The target is an RNA-binding protein from Eubacteriales.

Target sequence: MCESNAYLKDGDNEVMLMESVDTIEPYENGLKLMDSFGKQMFIKAKIKNMTLLNHRIILEKLPLDNL

Starting nanobody (VHH), numbered sequentially along the chain: DVQLVESGGGLVQPGGSLRLSCAASGDVISTFFMGWYRQAPGKQRELVATIMSSGSTNYADSVKGRFTISRDNAKNTVYLQMNSLRPEDTAVYYCNALIQRSRSRYDWYWGQGTLVTVSS

Predicted starting complex, target first:
């Protein structure tokens, strides 16, 4: 079973936010993520893309006019 | 809670230099992203420079080669070294960060802004 990791992307740069993401769902003006161990993350971001065969979920900052 | 505290703004002549600082204080577990944005009168807020917790940086084209962003992870502080300043760099500079403020909460924070004026 291959699980995907979530990254925050800014330009060409990335940082891993959560390993082994189990679920992602809308929550308030952002996302709720949960990993395979039940760790939760609530973050105001949007999904840019998902490359599931490469186990990558790319998040990015919400547009400035939504802040 | 968490707040971002900016310092270092002021009045400087063209060609001069200024160093901005922004420290995250309060219930800060970790920071993933810190950066600087600016807003000139009558314009939209725009990206200036950002730095990831990994040290990777991103710069707006208009500031490349003149501005340098750096961070001190132990102090949760980001710096912007601004060299060769031009009148078009005049703006309010805002600090922005993605901060883990609790076990499960990751939020974006903005500072109140620090004014940089470049004029002769």
């Amino acid at each position: 079973m291959c699980e995907s990791n979530a990254y925050l992307k800014d330009g060409d740069n990335e940082v891993m936010l959560m390993e082994s993401v189990d679920t992602i769902e809308p929550y308030e003006n952002g996302l709720k993520l949960m990993d395979s161990f039940g760790k939760q993350m609530f973050i105001k971001a949007k999904i840019k893309n998902m490359t599931l065969l490469n186990h990558r979920i790319i998040l990015e900052k919400l547009p400035l006019d939504n802040l | 809670d968490v707040q971002l505290v900016e310092s270092g703004g002021g009045l400087v002549q063209p060609g001069g230099s200024l160093r901005l600082s922004c420290a995250a204080s309060g219930d800060v577990i970790s920071t993933f992203f810190m950066g600087w944005y600016r807003q000139a009168p009558g314009k939209q807020r725009e990206l200036v420079a950002t730095i990831m917790s990994s040290g990777s940086t991103n710069y707006a084209d208009s500031v490349k080669g003149r501005f340098t962003i750096s961070r001190d992870n132990a102090k949760n502080t980001v710096y912007l070294q601004m060299n060769s300043l031009r009148p078009e760099d005049t703006a309010v500079y805002y600090c922005n960060a993605l901060i883990q403020r609790s076990r499960s909460r990751y939020d974006w924070y903005w500072g109140q802004g620090t004014l940089v004026t470049v004029s002769s």

All structures and binding outcomes described here are computed predictions, not measurements.

## Step 1

How do the binder mutations T50V, N96R and D107W change predicted binding?

Result: It is reduced, and the starting design remains the running best. Originally, T50 in CDR2 hydrogen-bonds to target D10, while in CDR3, N96 hydrogen-bonds to target K61 and D107 grazes target K44. The variant cannot be placed reliably, so explanations are inferences: valine lacks threonine's hydroxyl, and arginine may be repelled by the lysine.

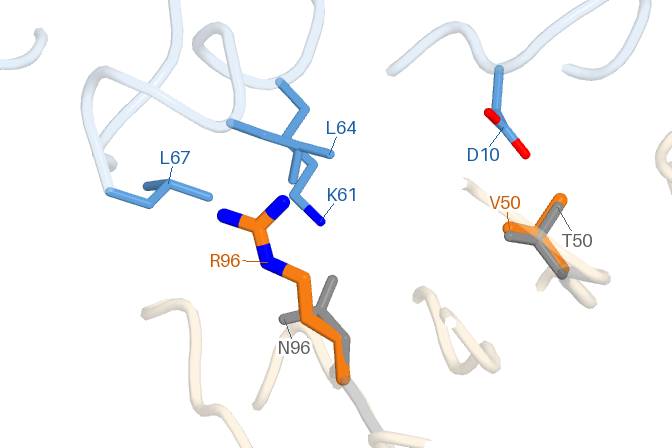
T50V and N96R are overlaid on the earlier pose near target D10, K61, L64 and L67, with old side chains gray, new ones orange and target residues blue. Only one of the repeated predictions is pictured each time, with dashes for its possible hydrogen bonds; some don't hold up in repeat predictions, and the text doesn't count them.

## Step 2

What happens with T57N in CDR2 and S104F in CDR3?

Result: The variant comes out behind in the prediction, with no dependable pose. T57 makes a backbone hydrogen bond to target N13. S104 lies against target Q40 and F42 and bonds to F42 backbone to backbone. Neither bond uses the replaced side chain, but a bulky phenylalanine might push the paired backbones apart.

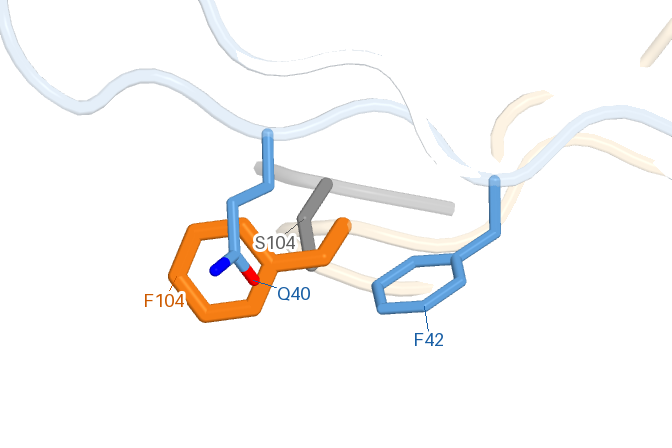
S104F is shown beside target Q40 and F42.

## Step 3

How does the binder fare with N96Q, Y106L and W108E, all in CDR3?

Result: Predicted binding is reduced. In the running best, Y106 rests on target M41 and I43, and W108 contacts target L8, K44 and K61. The new contacts are uncertain, but losing two aromatic side chains probably removes much packing surface. The longer glutamine might also misalign the hydrogen bond to target K61.

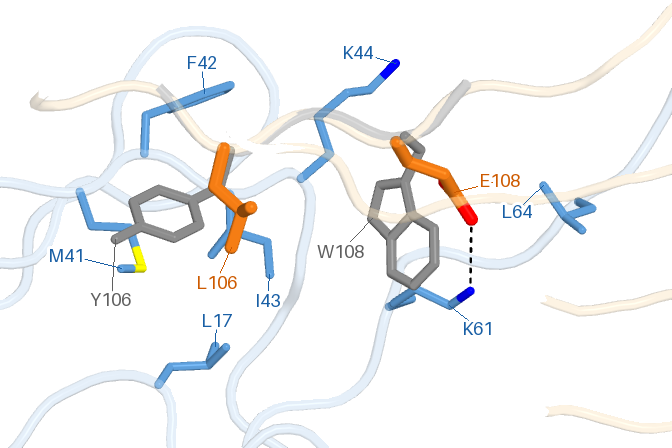
Y106L and W108E appear with target residues including M41, I43, K44 and K61.

## Step 4

What do S54E, T57V and D107F do together?

Result: They put the design behind in the prediction and leave its placement unclear. S54 only skims target E14, D107 hardly reaches target K44, and T57 bonds through backbone. A glutamate near target E14 could bring like charges together, though these light contacts explain little.

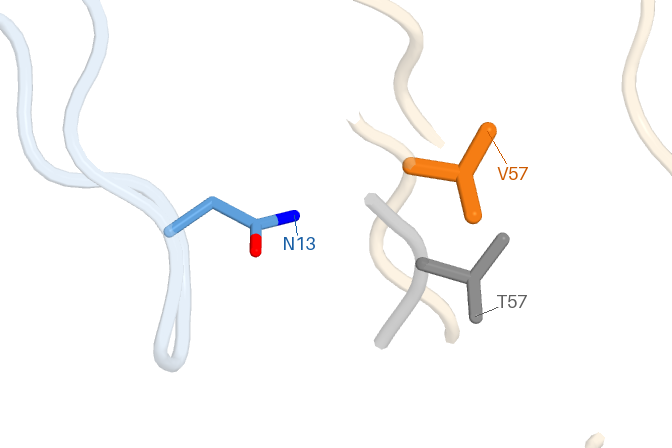
T57V is shown next to target N13.

## Step 5

Does pairing T50Y with D107V help or hurt?

Result: Predicted binding is reduced, and no convincing complex emerges. Tyrosine keeps a hydroxyl but holds it much farther from the backbone, perhaps too far to reproduce the bond from T50 to target D10. Both T50 replacements come with a D107 mutation, so the blame cannot be assigned.

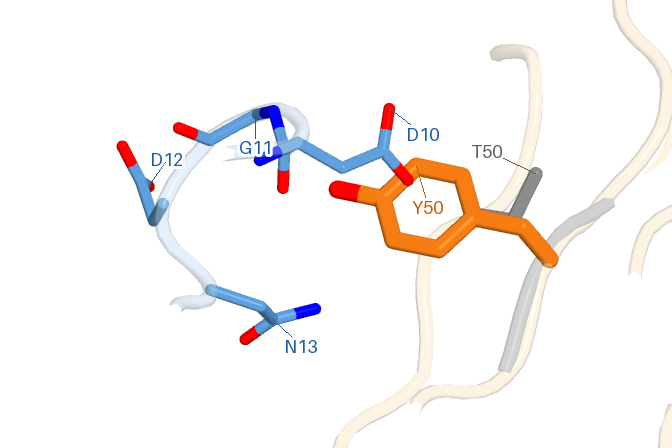
T50Y is superimposed on the earlier pose beside target D10, G11, D12 and N13.

## Step 6

What is the effect of S53P in CDR2 with Y106F in CDR3?

Result: This pair comes out behind in the prediction, its binding geometry unresolved. S53 only brushes target V15, but proline restricts the backbone and could reshape CDR2. Phenylalanine keeps the ring that meets target M41 and I43 and drops only the hydroxyl, so the old contacts offer no clear reason against it.

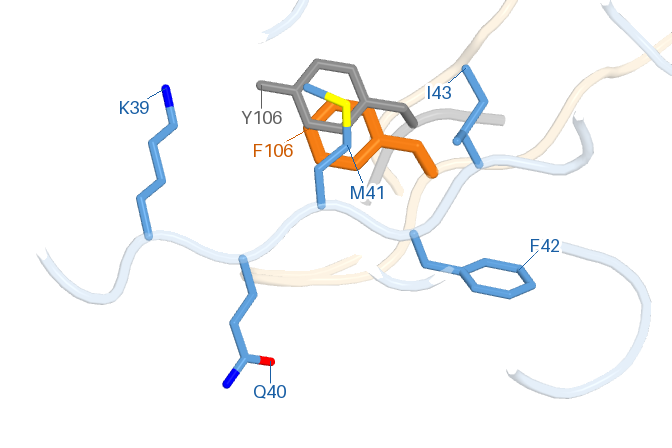
Y106F is shown along target residues K39 to I43.

## Step 7

How do N96Y and L98A in CDR3 compare with the running best?

Result: The prediction places them behind, without a trustworthy pose. L98 makes a hydrophobic contact with target I43 that alanine may be too short to keep. Tyrosine could also be too large for the spot where N96 bonds to target K61.

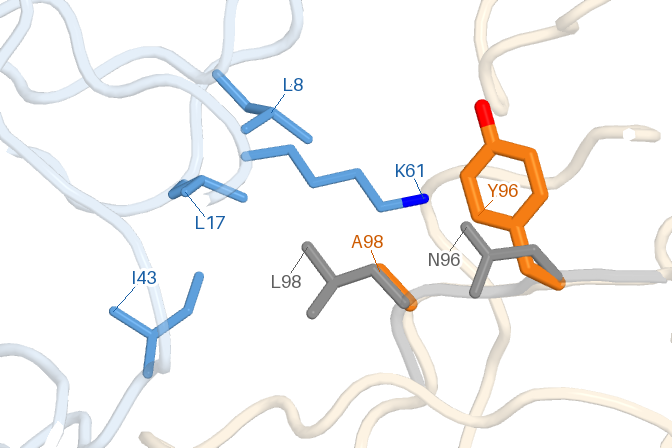
L98A and N96Y are laid over the earlier pose with target L8, L17, I43 and K61.

## Step 8

What follows from F32R and F33W in CDR1, together with Y106T?

Result: Predicted binding is reduced, and the variant's contacts cannot be read. Beforehand, F32 leans on target L17 and F33 on target D10. Arginine would put a charge beside a leucine, and threonine would cover less of target M41 and I43 than Y106 does. The separate effect of F33W is unknown.

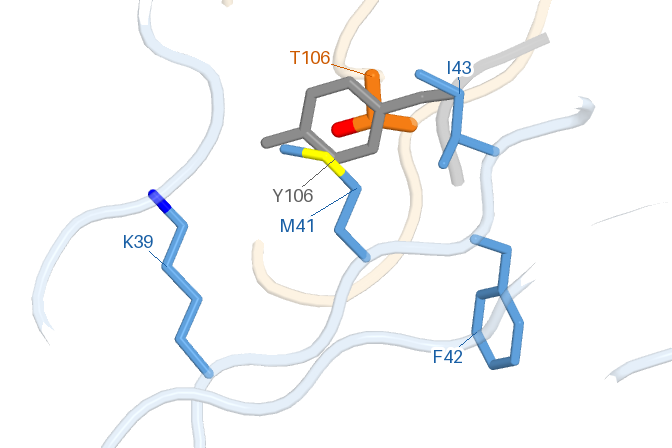
Y106T appears with target K39, M41, F42 and I43.

## Step 9

Where do S54G and L98Y leave the design?

Result: It falls behind in the prediction and has no well-defined pose. Tyrosine is larger and more polar than leucine and may fit poorly against target I43. Glycine gives up little contact with target E14 but could loosen CDR2.

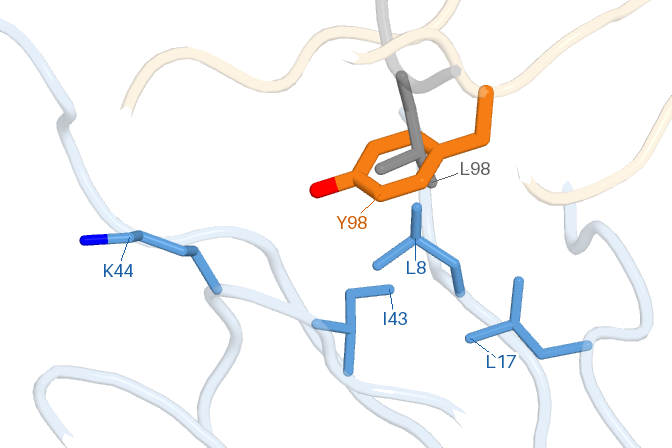
L98Y is shown among target L8, L17, I43 and K44.

## Step 10

How does predicted binding respond to F33T, T57H and D107E?

Result: It is reduced, so the starting design is still the running best. Threonine removes the ring lying against target D10, a plausible cost. With the variant's position in doubt, it is unclear whether H57 keeps the backbone bond to target N13 or E107 reaches target K44.

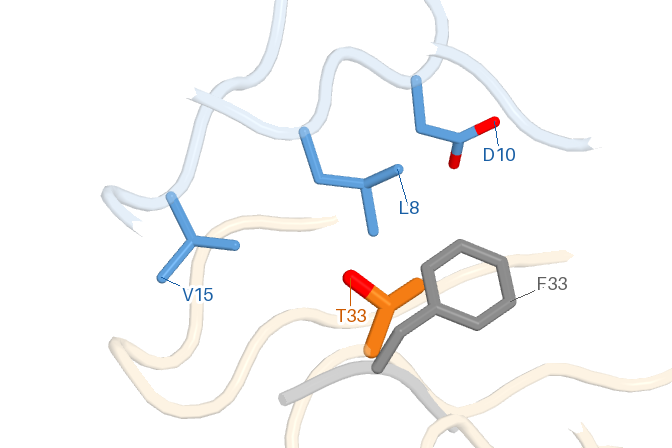
F33T is overlaid on the earlier pose near target L8, D10 and V15.

## Step 11

What happens with M52L in CDR2 and N96H in CDR3?

Result: Predicted binding is greatly improved, and both mutations enter the running best. L52 lies against target D10, N13, E14 and V15, just as methionine did. H96 keeps the hydrogen bond to target K61 and now also packs against that residue.

Histidine's compact ring can accept a hydrogen bond while offering a flat face to lysine's carbon chain. Leucine, less flexible than methionine, may fill the same site with less loss of freedom. Either mutation, or both, could account for the gain.

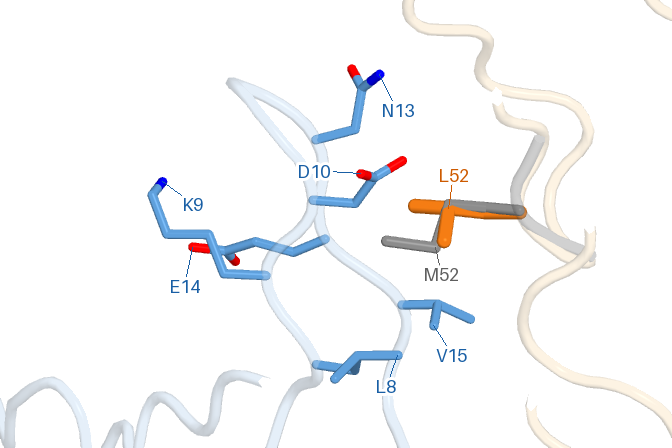
M52L is shown with target residues including D10, N13, E14 and V15.

## Step 12

What does S104A do by itself?

Result: Predicted binding is essentially unchanged, and the running best keeps serine. Alanine makes the same contacts with target Q40 and F42, including the backbone hydrogen bond to F42. The serine hydroxyl therefore seems dispensable.

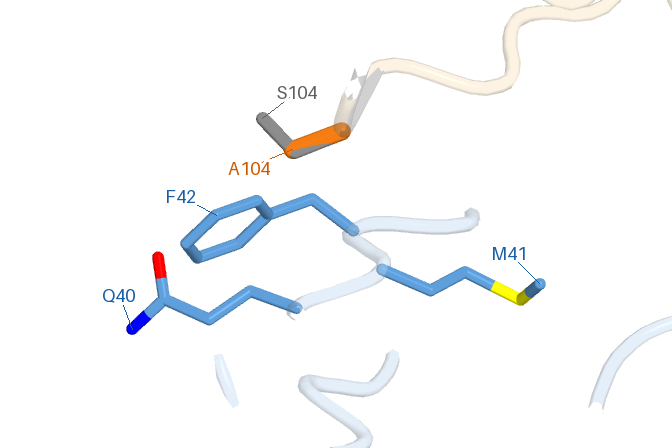
S104A appears beside target Q40, M41 and F42.

## Step 13

How does the single CDR1 mutation F32V fare?

Result: It comes out ahead in the prediction and joins the running best. F32 rests on target V15 and L17 at this stage, whereas valine only grazes those two and target L8. Lighter contact does not itself explain a gain. Perhaps the ring crowds this hydrophobic patch, and a smaller nonpolar side chain lets its neighbors settle.

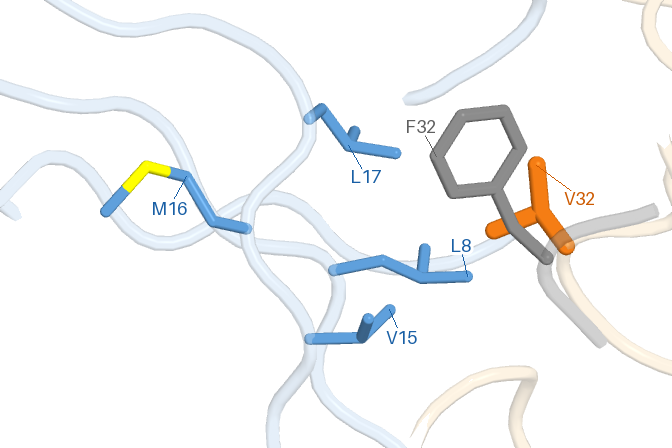
F32V is shown near target L8, V15, M16 and L17.

## Step 14

What is the combined effect of F33Y, T57I and S104G?

Result: Predicted binding is sharply reduced, with no reliable model of the complex. Glycine may make CDR3 too flexible where it pairs with the backbone of target F42. Tyrosine adds a hydroxyl to be accommodated near target L8 and D10, and isoleucine adds bulk beside the backbone bond to target N13. Any of these could contribute.

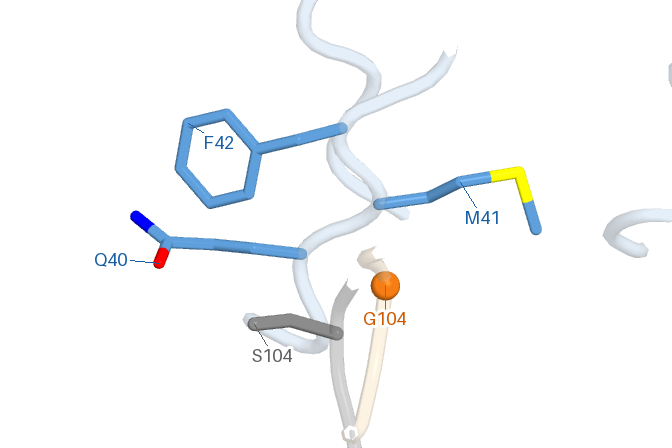
S104G is placed on the earlier pose beside target Q40, M41 and F42.

## Step 15

Where do F33W, S104A and R105L leave the design?

Result: It comes out ahead in the prediction, and all three mutations are carried forward. W33 keeps phenylalanine's contacts with target L8 and D10 and adds a hydrogen bond to D10, for which its indole NH is a suitable donor. Binder N58, meanwhile, loses its own bond to target D10. A104 preserves serine's contacts, and L105 lies against target F42 as arginine did.

Since S104A alone is neutral, the gain more likely comes from the new hydrogen bond, the hydrophobic match of leucine with F42, or both. F33W is also part of the losing variant in step 8, where its companions may have been the problem.

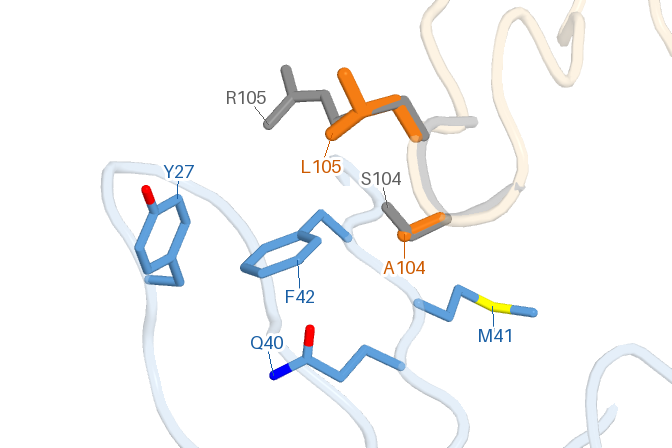
S104A and R105L appear with target Y27, Q40, M41 and F42.

## Step 16

What do the neighboring mutations L105M and Y106R do?

Result: The variant lands far behind in the prediction and cannot be positioned with confidence. Methionine could plausibly still cover target F42. Arginine is the likelier culprit, since it replaces an aromatic ring with a charged group against nonpolar target M41 and I43, but it is not tested alone.

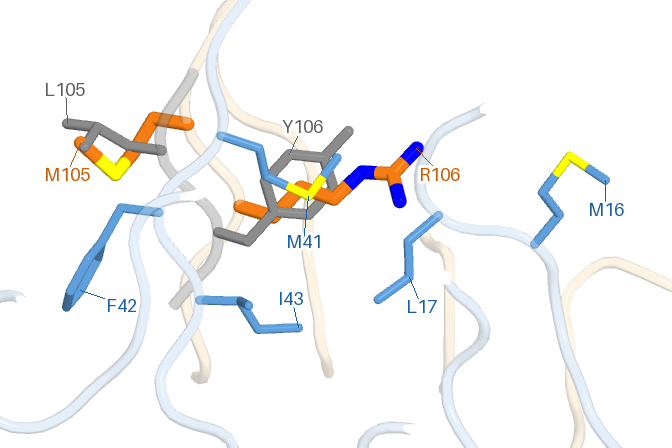
Y106R and L105M are shown with target M16, L17, M41, F42 and I43.

## Step 17

How does the binder fare with L98I, R103K and A104L in CDR3?

Result: Predicted binding is greatly reduced, and the pose is uncertain. R103 scarcely meets target Q40, and lysine keeps its charge. Isoleucine branches closer to the backbone than leucine, which may alter the fit to target I43. L104, like phenylalanine in step 2, may be too bulky for the backbone pairing with target F42.

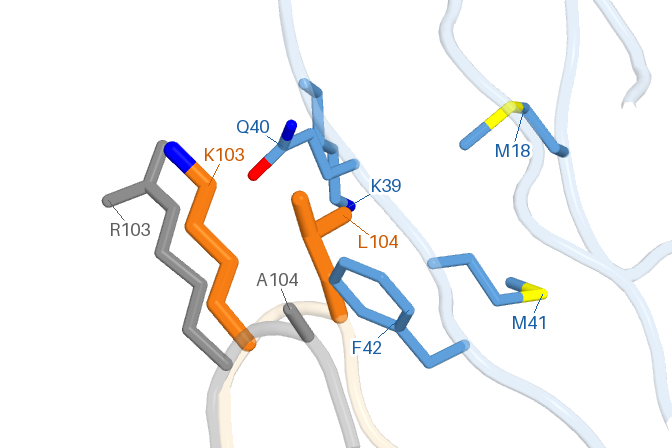
A104L and R103K are superimposed on the earlier pose near target M18 and K39 to F42.

## Step 18

What is the effect of S56T in CDR2?

Result: The prediction puts it about level with the running best, which keeps S56. Both side chains sit against target N13, and threonine's extra methyl group finds no new partner.

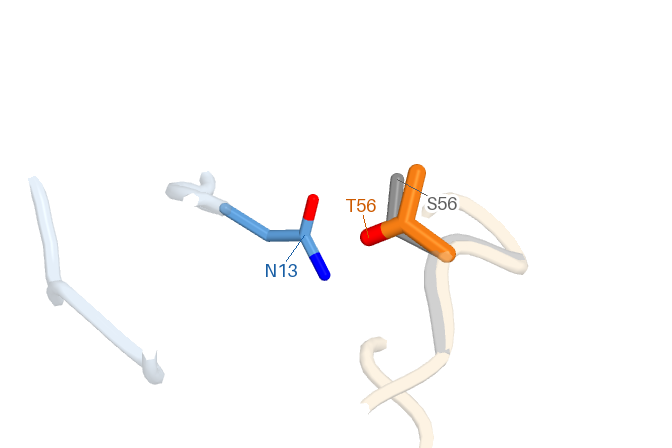
S56T is shown next to target N13.

## Step 19

How do L98F, L105K and Y106F compare with the running best?

Result: They come out far behind in the prediction, with no credible pose, and are not kept. F98 may crowd target I43, and lysine returns a charge to the contact with target F42. Y106F features in a second losing variant, but again with other mutations, so the value of its hydroxyl remains open.

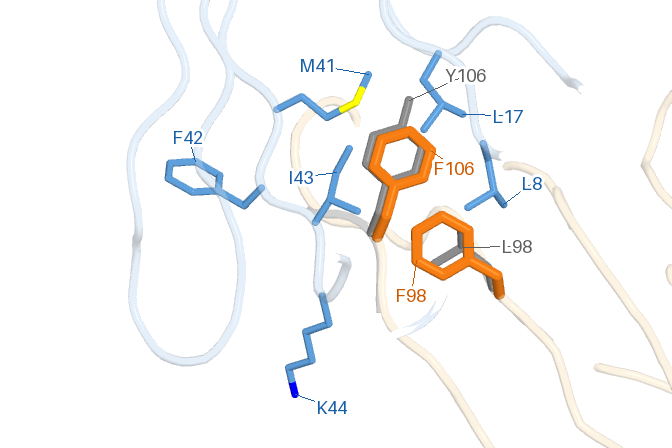
Y106F and L98F appear with target L8, L17 and M41 to K44.

## What the predictions favor

The overall best is the design from step 15, carrying F32V, F33W, M52L, N96H, S104A and R105L. Its predicted binding is greatly improved over the start, and its interface is modelled with moderate confidence.

Final sequence: DVQLVESGGGLVQPGGSLRLSCAASGDVISTVWMGWYRQAPGKQRELVATILSSGSTNYADSVKGRFTISRDNAKNTVYLQMNSLRPEDTAVYYCHALIQRSRALYDWYWGQGTLVTVSS

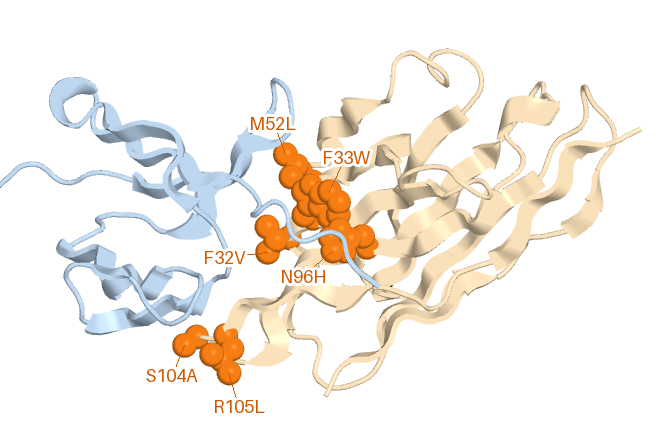
The final complex shows the target in pale blue and the binder in pale orange, with side chains that differ from the start as orange spheres.

Against the target stretch from L8 to L17, the predictions favor hydrogen-bond donors for target D10, supplied by binder W33 and T50, with leucine packing alongside at position 52. Valine is preferred to phenylalanine at binder position 32. Serine and threonine serve about equally at 56, next to the backbone bond from T57 to target N13.

Along target Q40 to K44, they favor a CDR3 that pairs with the backbone of target F42 through binder positions 104 and 106. The best designs have a small serine or alanine at 104, leucine at 98 and tyrosine at 106, and the overall best adds leucine at 105. Binder W108 bonds to the backbone of target K44 and packs against K44 and K61, while H96 offers target K61 both a hydrogen bond and a compact ring.

The predictions disfavor variants that put bulky residues or glycine at binder position 104, replace L98 or T50, or strip the aromatic rings from 106 and 108. Variants with arginine at 32, 96 or 106, facing hydrophobic residues or a lysine, also fall behind. Each of these cautions comes from mutations made in combination, so none is established for a single position.